Engineer: The target is a histidine kinase from Planotetraspora silvatica, possibly just one domain of it.

Target sequence: MRARDLVSDFPTVTLDTPALEAARLLADRDLPGLIVVDDRNRPLTILPGTQVLRLAVPRYCQDDPALARVVDEAHADAFMRALGSKTVRECMPEQPRELAIAGSHATVLEMAALMARIHSPLVAVVDSGRLVGAVTLRALLDHVLAA

Starting nanobody, numbered sequentially like the target: QVQLVESGGGLVQAGDSLRLSCAASGRTFSIPYMAWFRQAPGKEREFVAAISWIFARTYYADSVRGRFTISKDNAKNTVNLRMNSLKSEDTAIYYCAALLRLSPSAAYNPDDYNYWGQGTQVTVSS

Backbone model:
Amino acid sequence: MRARDLVSDFPTVTLDTPALEAARLLADRDLPGLIVVDDRNRPLTILPGTQVLRLAVPRYCQDDPALARVVDEAHADAFMRALGSKTVRECMPEQPRELAIAGSHATVLEMAALMARIHSPLVAVVDSGRLVGAVTLRALLDHVLAA
Amino acid sequence: QVQLVESGGGLVQAGDSLRLSCAASGRTFSIPYMAWFRQAPGKEREFVAAISWIFARTYYADSVRGRFTISKDNAKNTVNLRMNSLKSEDTAIYYCAALLRLSPSAAYNPDDYNYWGQGTQVTVSS
Repeated sequence: MRARDLVSDFPTVTLDTPALEAARLLADRDLPGLIVVDDRNRPLTILPGTQVLRLAVPRYCQDDPALARVVDEAHADAFMRALGSKTVRECMPEQPRELAIAGSHATVLEMAALMARIHSPLVAVVDSGRLVGAVTLRALLDHVLAA
Repeated sequence: QVQLVESGGGLVQAGDSLRLSCAASGRTFSIPYMAWFRQAPGKEREFVAAISWIFARTYYADSVRGRFTISKDNAKNTVNLRMNSLKSEDTAIYYCAALLRLSPSAAYNPDDYNYWGQGTQVTVSS
């Protein structure tokens, strides 16, 4: 069993996608994360669901969580307005994590090891550098646990 | 995979209205955009209209704006195109398409779409 046998269609976003739309896609479709691609459908990064929270939580609250306790309702409204004008690019971390990529011939064990090593909820499957789809943790577990 | 099945095509007279429907089925997690394209004989496939599934935002080609309305039915997983004030220039095979990339600029480009229906013929006689 290889990546080409487990891969499924997976929605993507670009760096220019509005941040609120990207977050809404993740939430409404219960995705484990987002795959960011360029205009040639080449994967740039994978944002786990927790990383998408950075799209909504102000940086100063991330650096000092105690500040979140003192933010009042008026400041919360300002945060939502500011987020509404941002794109995925503007909400990316300065040092993005290693991208979990595999070719279509990758084995189940290779993908499982990659996901475990870099803590990725999915693997982007590529062919000739372009995204074919994704293998999620659930897809791997469903295969391994089938009896 | 995703399967798209169009229906509702036919022969009508100029000035008439017609409603096309596209049913999506199969294994997919999310489809950010669904769209209609059309192709007249001897011409390139051209964009007609698109809808952002989650946000219900609509996009139209200038040639159909004000005459065509794209809408969705979440319960039936279908997208509809209501075509009013039809002209002979609207004669074409109409294709339903699905795009997995949430990018507004990609919604206009047929080369970016991942899945296509088999098409339905619309013929507008004068």

Analyst: Every structure and every effect on binding here is a model's prediction, with no experiment behind it.

Engineer: The first candidate changes the binder's R to Y at position 101, in CDR3. The arginine rests against target T14 and V37 and hydrogen-bonds to the backbone of D38. What happens?

Analyst: Predicted affinity decreases sharply, so the starting design remains the current lead. No reliable binding mode emerges. A rigid ring probably cannot replace a long, flexible chain with hydrogen-bond donors at its tip.

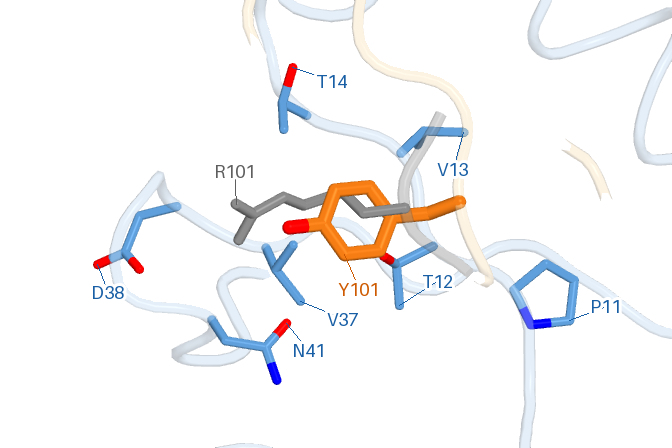
R to Y at binder position 101 near target T14, V37 and D38, with the old side chain gray, the new one orange and target residues blue. The close-ups each come from a single predicted structure, whose polar contacts are dashed; the text goes by what most predictions agree on, which may be fewer bonds.

Engineer: What about S to A at position 30 with D to E at position 111? S30, in CDR1, lies against target P11 and R29, while D111, in CDR3, makes no lasting contact.

Analyst: The modelled interaction gets stronger, and this becomes the current lead. A30 keeps the same neighbors, E111 stays off the target, and binder R27 gains a hydrogen bond to target S8. CDR1 may settle better, but neither mutation can be credited alone.

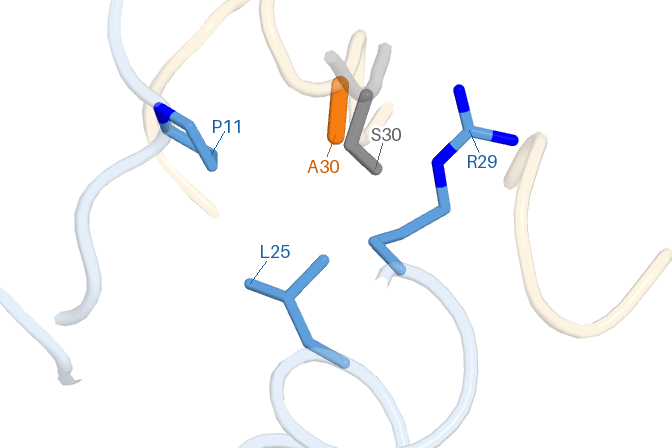
S to A at binder position 30, with target P11, L25 and R29.

Engineer: Next is F to V at position 55, in CDR2, where the ring leans on E21 and R24 of a target helix.

Analyst: That is predicted to strengthen binding, so V55 joins the lead. Valine touches the same two residues, and binder I31 gains a backbone hydrogen bond to target R29. A compact side chain may be enough beside these charged residues, letting the loops sit more comfortably.

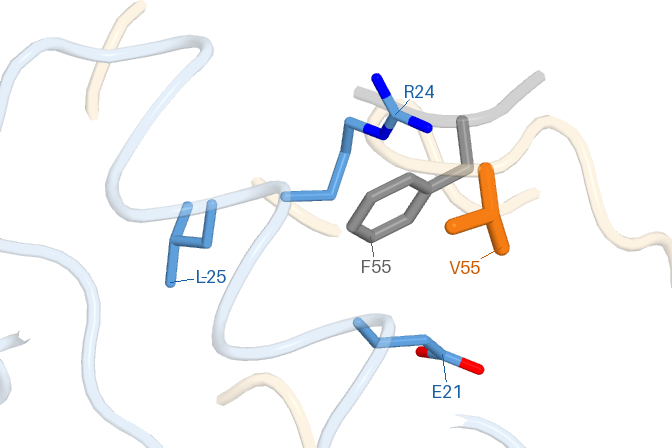
F to V at binder position 55, with target E21, R24 and L25.

Engineer: Now take I to P at position 54 and P to W at position 104. I54 contacts target R24 and L25, and P104, in CDR3, contacts target P18.

Analyst: The modelled interaction gets much weaker, and both are dropped. The binder has no dependable placement. Proline could distort CDR2 and tryptophan could crowd the target, but their effects cannot be separated.

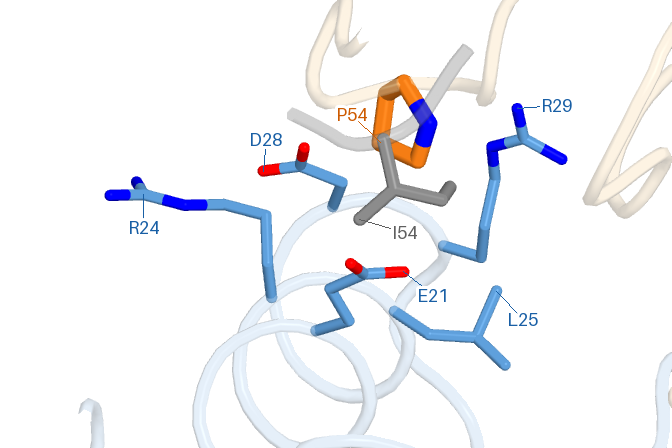
I to P at binder position 54, with target R24, L25, D28 and R29.

Engineer: How does R to N at position 101 fare? In the current lead, the arginine lies along target T14, V37 and D39.

Analyst: Predicted affinity decreases steeply, and the arginine stays. Asparagine hydrogen-bonds to target T12 but gives up the old contacts, and binder R27 loses its packing against target S8. Taken with tyrosine, this suggests that the site favors arginine's reach and perhaps its positive charge, near target D38 and D39.

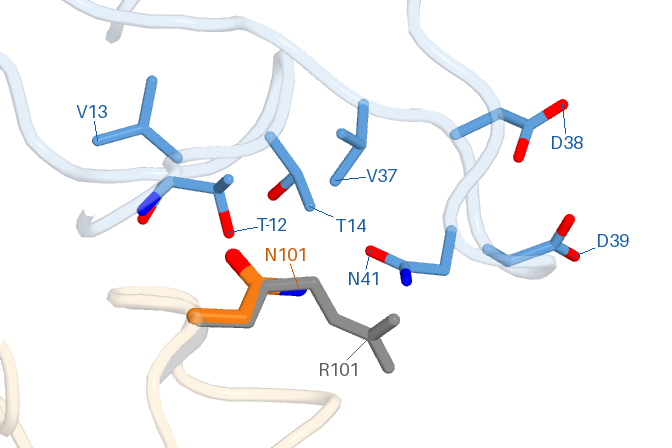
R to N at binder position 101, with target T12, T14, V37 and D39.

Engineer: This candidate combines I to N at position 31, R to T at position 57 and L to F at position 100. The I31 backbone bonds to target R29, and R57 forms a salt bridge with target E21. L100 rests on target D9 and shares a backbone hydrogen bond with T12.

Analyst: Together they are predicted to weaken binding greatly, so the lead is unchanged. The model finds no convincing complex. With all three CDRs altered at once, no single mutation can be blamed.

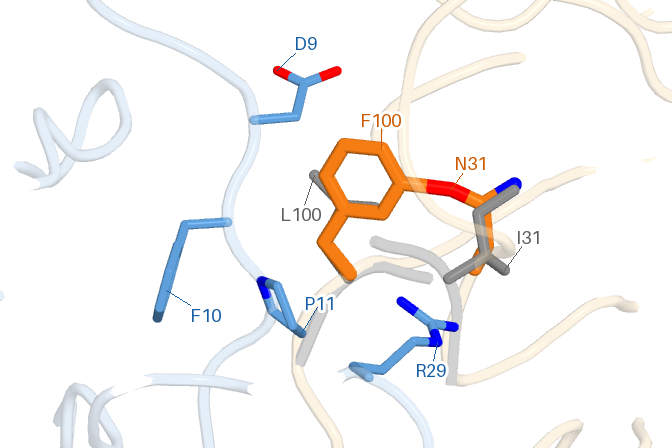
L to F at binder position 100 and I to N at position 31, with target D9, F10, P11 and R29.

Engineer: And S to T at position 103? That CDR3 serine sits against target T14.

Analyst: Predicted affinity decreases by a wide margin, and serine is kept. Threonine still touches T14 and even hydrogen-bonds to it, so the contacts don't explain the loss. Its extra methyl group might strain the loop.

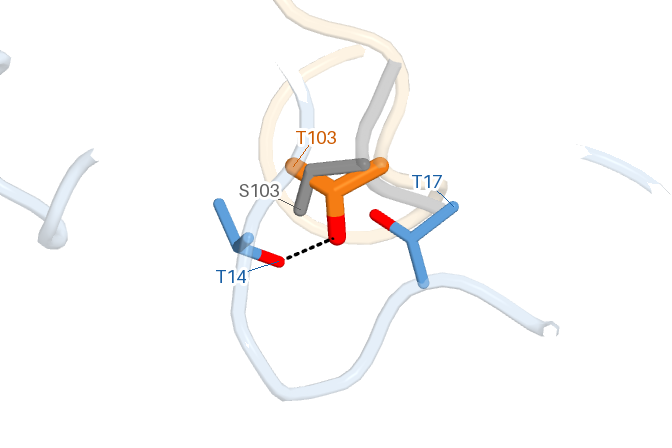
S to T at binder position 103, with target T14 and T17.

Engineer: Consider L to W at position 102. This CDR3 leucine nestles among target V13, T17, E21 and L25, and its backbone hydrogen-bonds to T12 and T17.

Analyst: The modelled interaction becomes far weaker, and the lead stands. No trustworthy arrangement is found. Tryptophan is probably too large for this hollow between loop and helix, and could pull the backbone away from its partners.

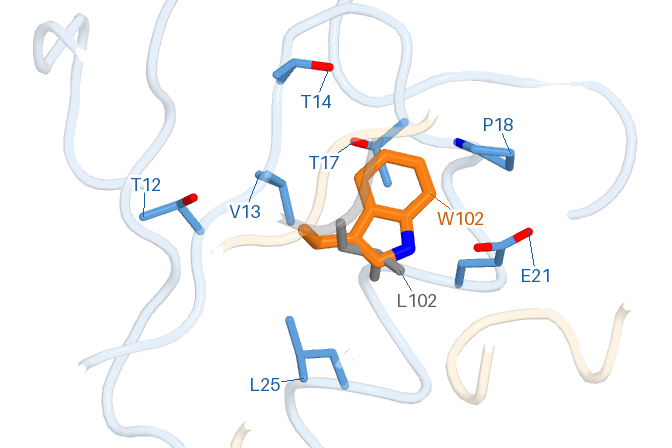
L to W at binder position 102, with target T12, V13, T17, E21 and L25.

Engineer: What about L to F at position 102, in place of the same leucine and its contacts?

Analyst: This too is predicted to weaken binding severely, so leucine remains. Again the binder cannot be placed with confidence. Being hydrophobic is apparently not enough, as even the smaller ring seems a poor match for the hollow.

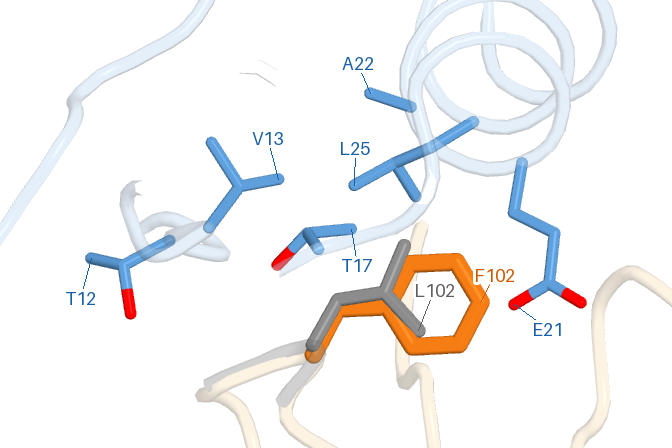
L to F at binder position 102, with target V13, T17, A22 and L25.

Engineer: Then comes L to A at position 100, where the leucine covers target D9 and pairs its backbone with T12.

Analyst: There is a large decrease in predicted affinity, and the mutation is discarded. The complex is left uncertain. Alanine could make the same backbone bond, so the leucine side chain probably matters itself, whether by packing or by holding CDR3 in shape.

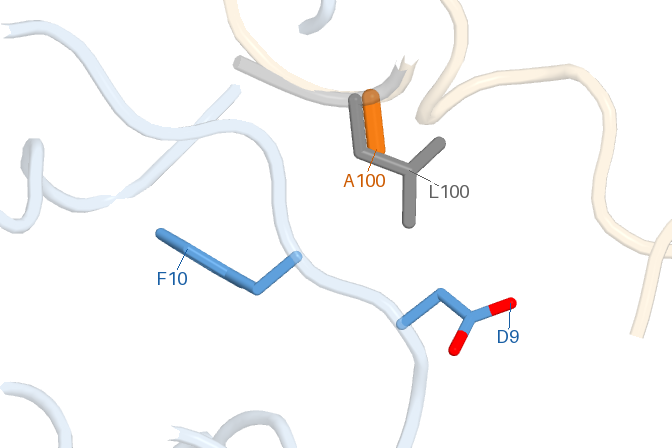
L to A at binder position 100, with target D9 and F10.

Engineer: Take R to G at position 57, L to Y at position 100 and L to I at position 102. R57 pairs with target E21, L100 meets D9 and T12, and L102 fills the hollow by V13 and L25.

Analyst: The modelled interaction gets considerably weaker, and none is carried forward. No credible docking results. Disturbing both leucines that bond to target T12 is a plausible cause, though this candidate cannot show what isoleucine alone would do.

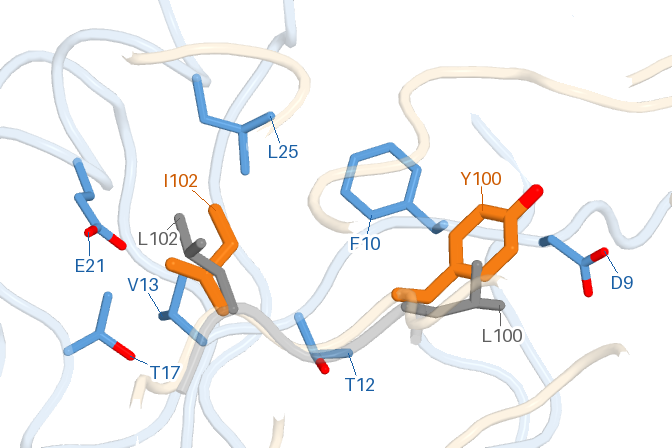
L to I at binder position 102 and L to Y at position 100, with target D9, T12, V13 and L25.

Engineer: What of A to E at position 30, S to G at position 103 and P to K at position 104? In the current lead, A30 touches target D9 and F10, S103 touches T14, and P104 touches P18.

Analyst: Predicted affinity decreases heavily, leaving the lead as it is. The binder's position is unresolved. Glutamate could be repelled by target D9, and adding glycine while removing proline could loosen CDR3, but neither idea is isolated here.

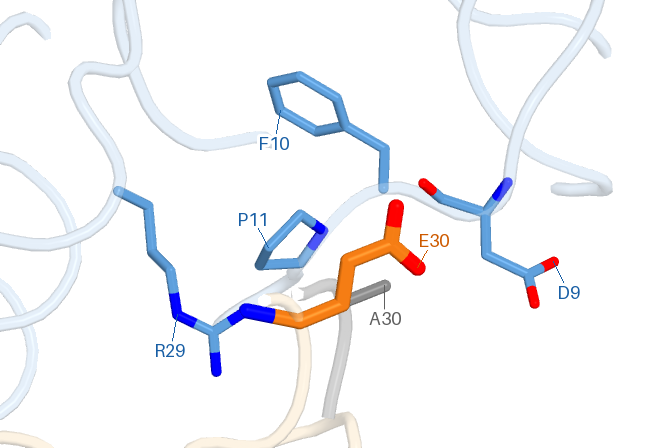
A to E at binder position 30, with target D9, F10, P11 and R29.

Engineer: Next is W to L at position 53, in CDR2. The tryptophan only grazes target R29.

Analyst: Predicted affinity increases, and L53 enters the lead. Leucine also just brushes R29, so the contacts offer no explanation. Less bulk may help the neighboring loop residues settle.

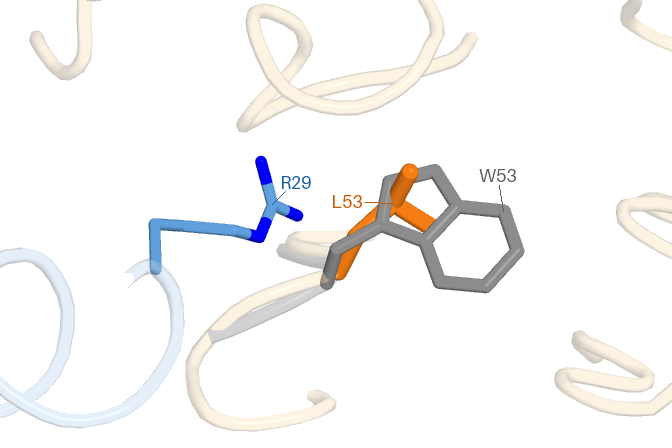
W to L at binder position 53, with target R29.

Engineer: Now A to G at position 56, R to T at position 57 and P to R at position 104. A56, in CDR2, has no consistent contact, R57 by now scarcely reaches target E21, and P104 rests on target P18.

Analyst: The combination is predicted to strengthen binding and becomes the current lead. None of the new residues holds a steady target contact, so the gain is unexplained and belongs to the set. Arginine at 57 and proline at 104 appear dispensable here, which suggests that the earlier losses involving them may have come from accompanying mutations.

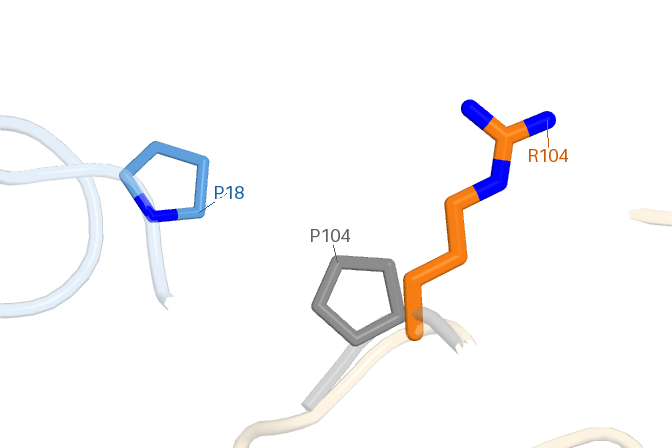
P to R at binder position 104, with target P18.

Engineer: How about Y to R at position 33, L to F at position 53 and L to P at position 100? Y33, in CDR1, skims target E21, L53 skims R29, and L100 holds D9 and T12.

Analyst: The modelled interaction gets drastically weaker, and all three are set aside. No well-defined complex is predicted. Proline lacks a backbone hydrogen to donate and could disrupt the pairing with T12, although the other mutations may contribute.

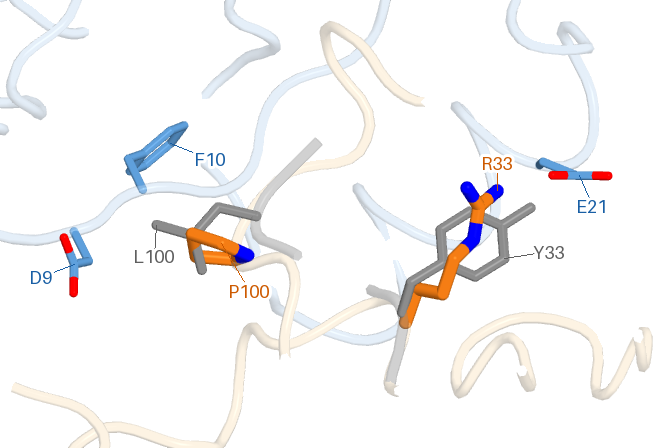
L to P at binder position 100 and Y to R at position 33, with target D9, F10 and E21.

Engineer: Which design comes out best overall?

Analyst: The current lead, carrying A30, L53, V55, G56, T57, R104 and E111. Its predicted affinity is far higher than at the start, and its interface is modelled with confidence.

Final sequence: QVQLVESGGGLVQAGDSLRLSCAASGRTFAIPYMAWFRQAPGKEREFVAAISLIVGTTYYADSVRGRFTISKDNAKNTVNLRMNSLKSEDTAIYYCAALLRLSRSAAYNPEDYNYWGQGTQVTVSS

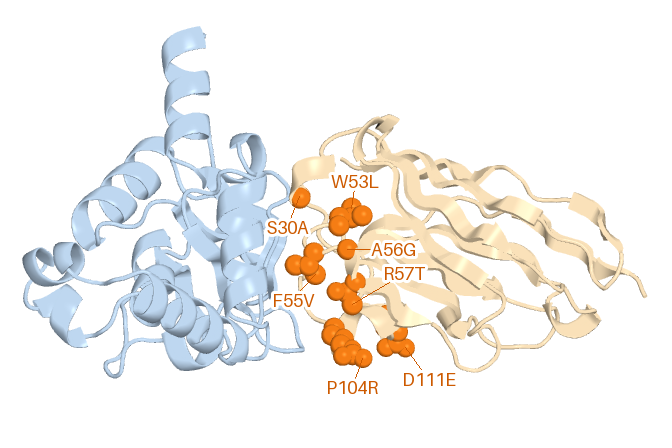
The final complex, with the target pale blue, the binder pale orange and side chains that differ from the start as orange spheres.

Engineer: So what does this target want from a binder?

Analyst: The predictions favor an intact CDR3 core, with the backbones of L100 and L102 bonded to target T12. Position 100 suits leucine against target D9, which binder Y115 also hydrogen-bonds. Position 101 suits a long arginine across target T14 and V37, finally bonding to N41. Position 102 suits leucine among target V13, T17, E21 and L25, and position 103 prefers serine to threonine.

Around that core, they favor moderate aliphatic side chains in CDR2, with leucine at 53 and with I54 and V55 against the target helix. CDR1 contributes a small A30 by target D9 and F10, plus backbone bonds from F29 and I31 to target R29. They argue against aromatic rings at 101 or 102 and against shortening 100 or 101. The predicted gains all come from the edges of the interface, with the core left alone.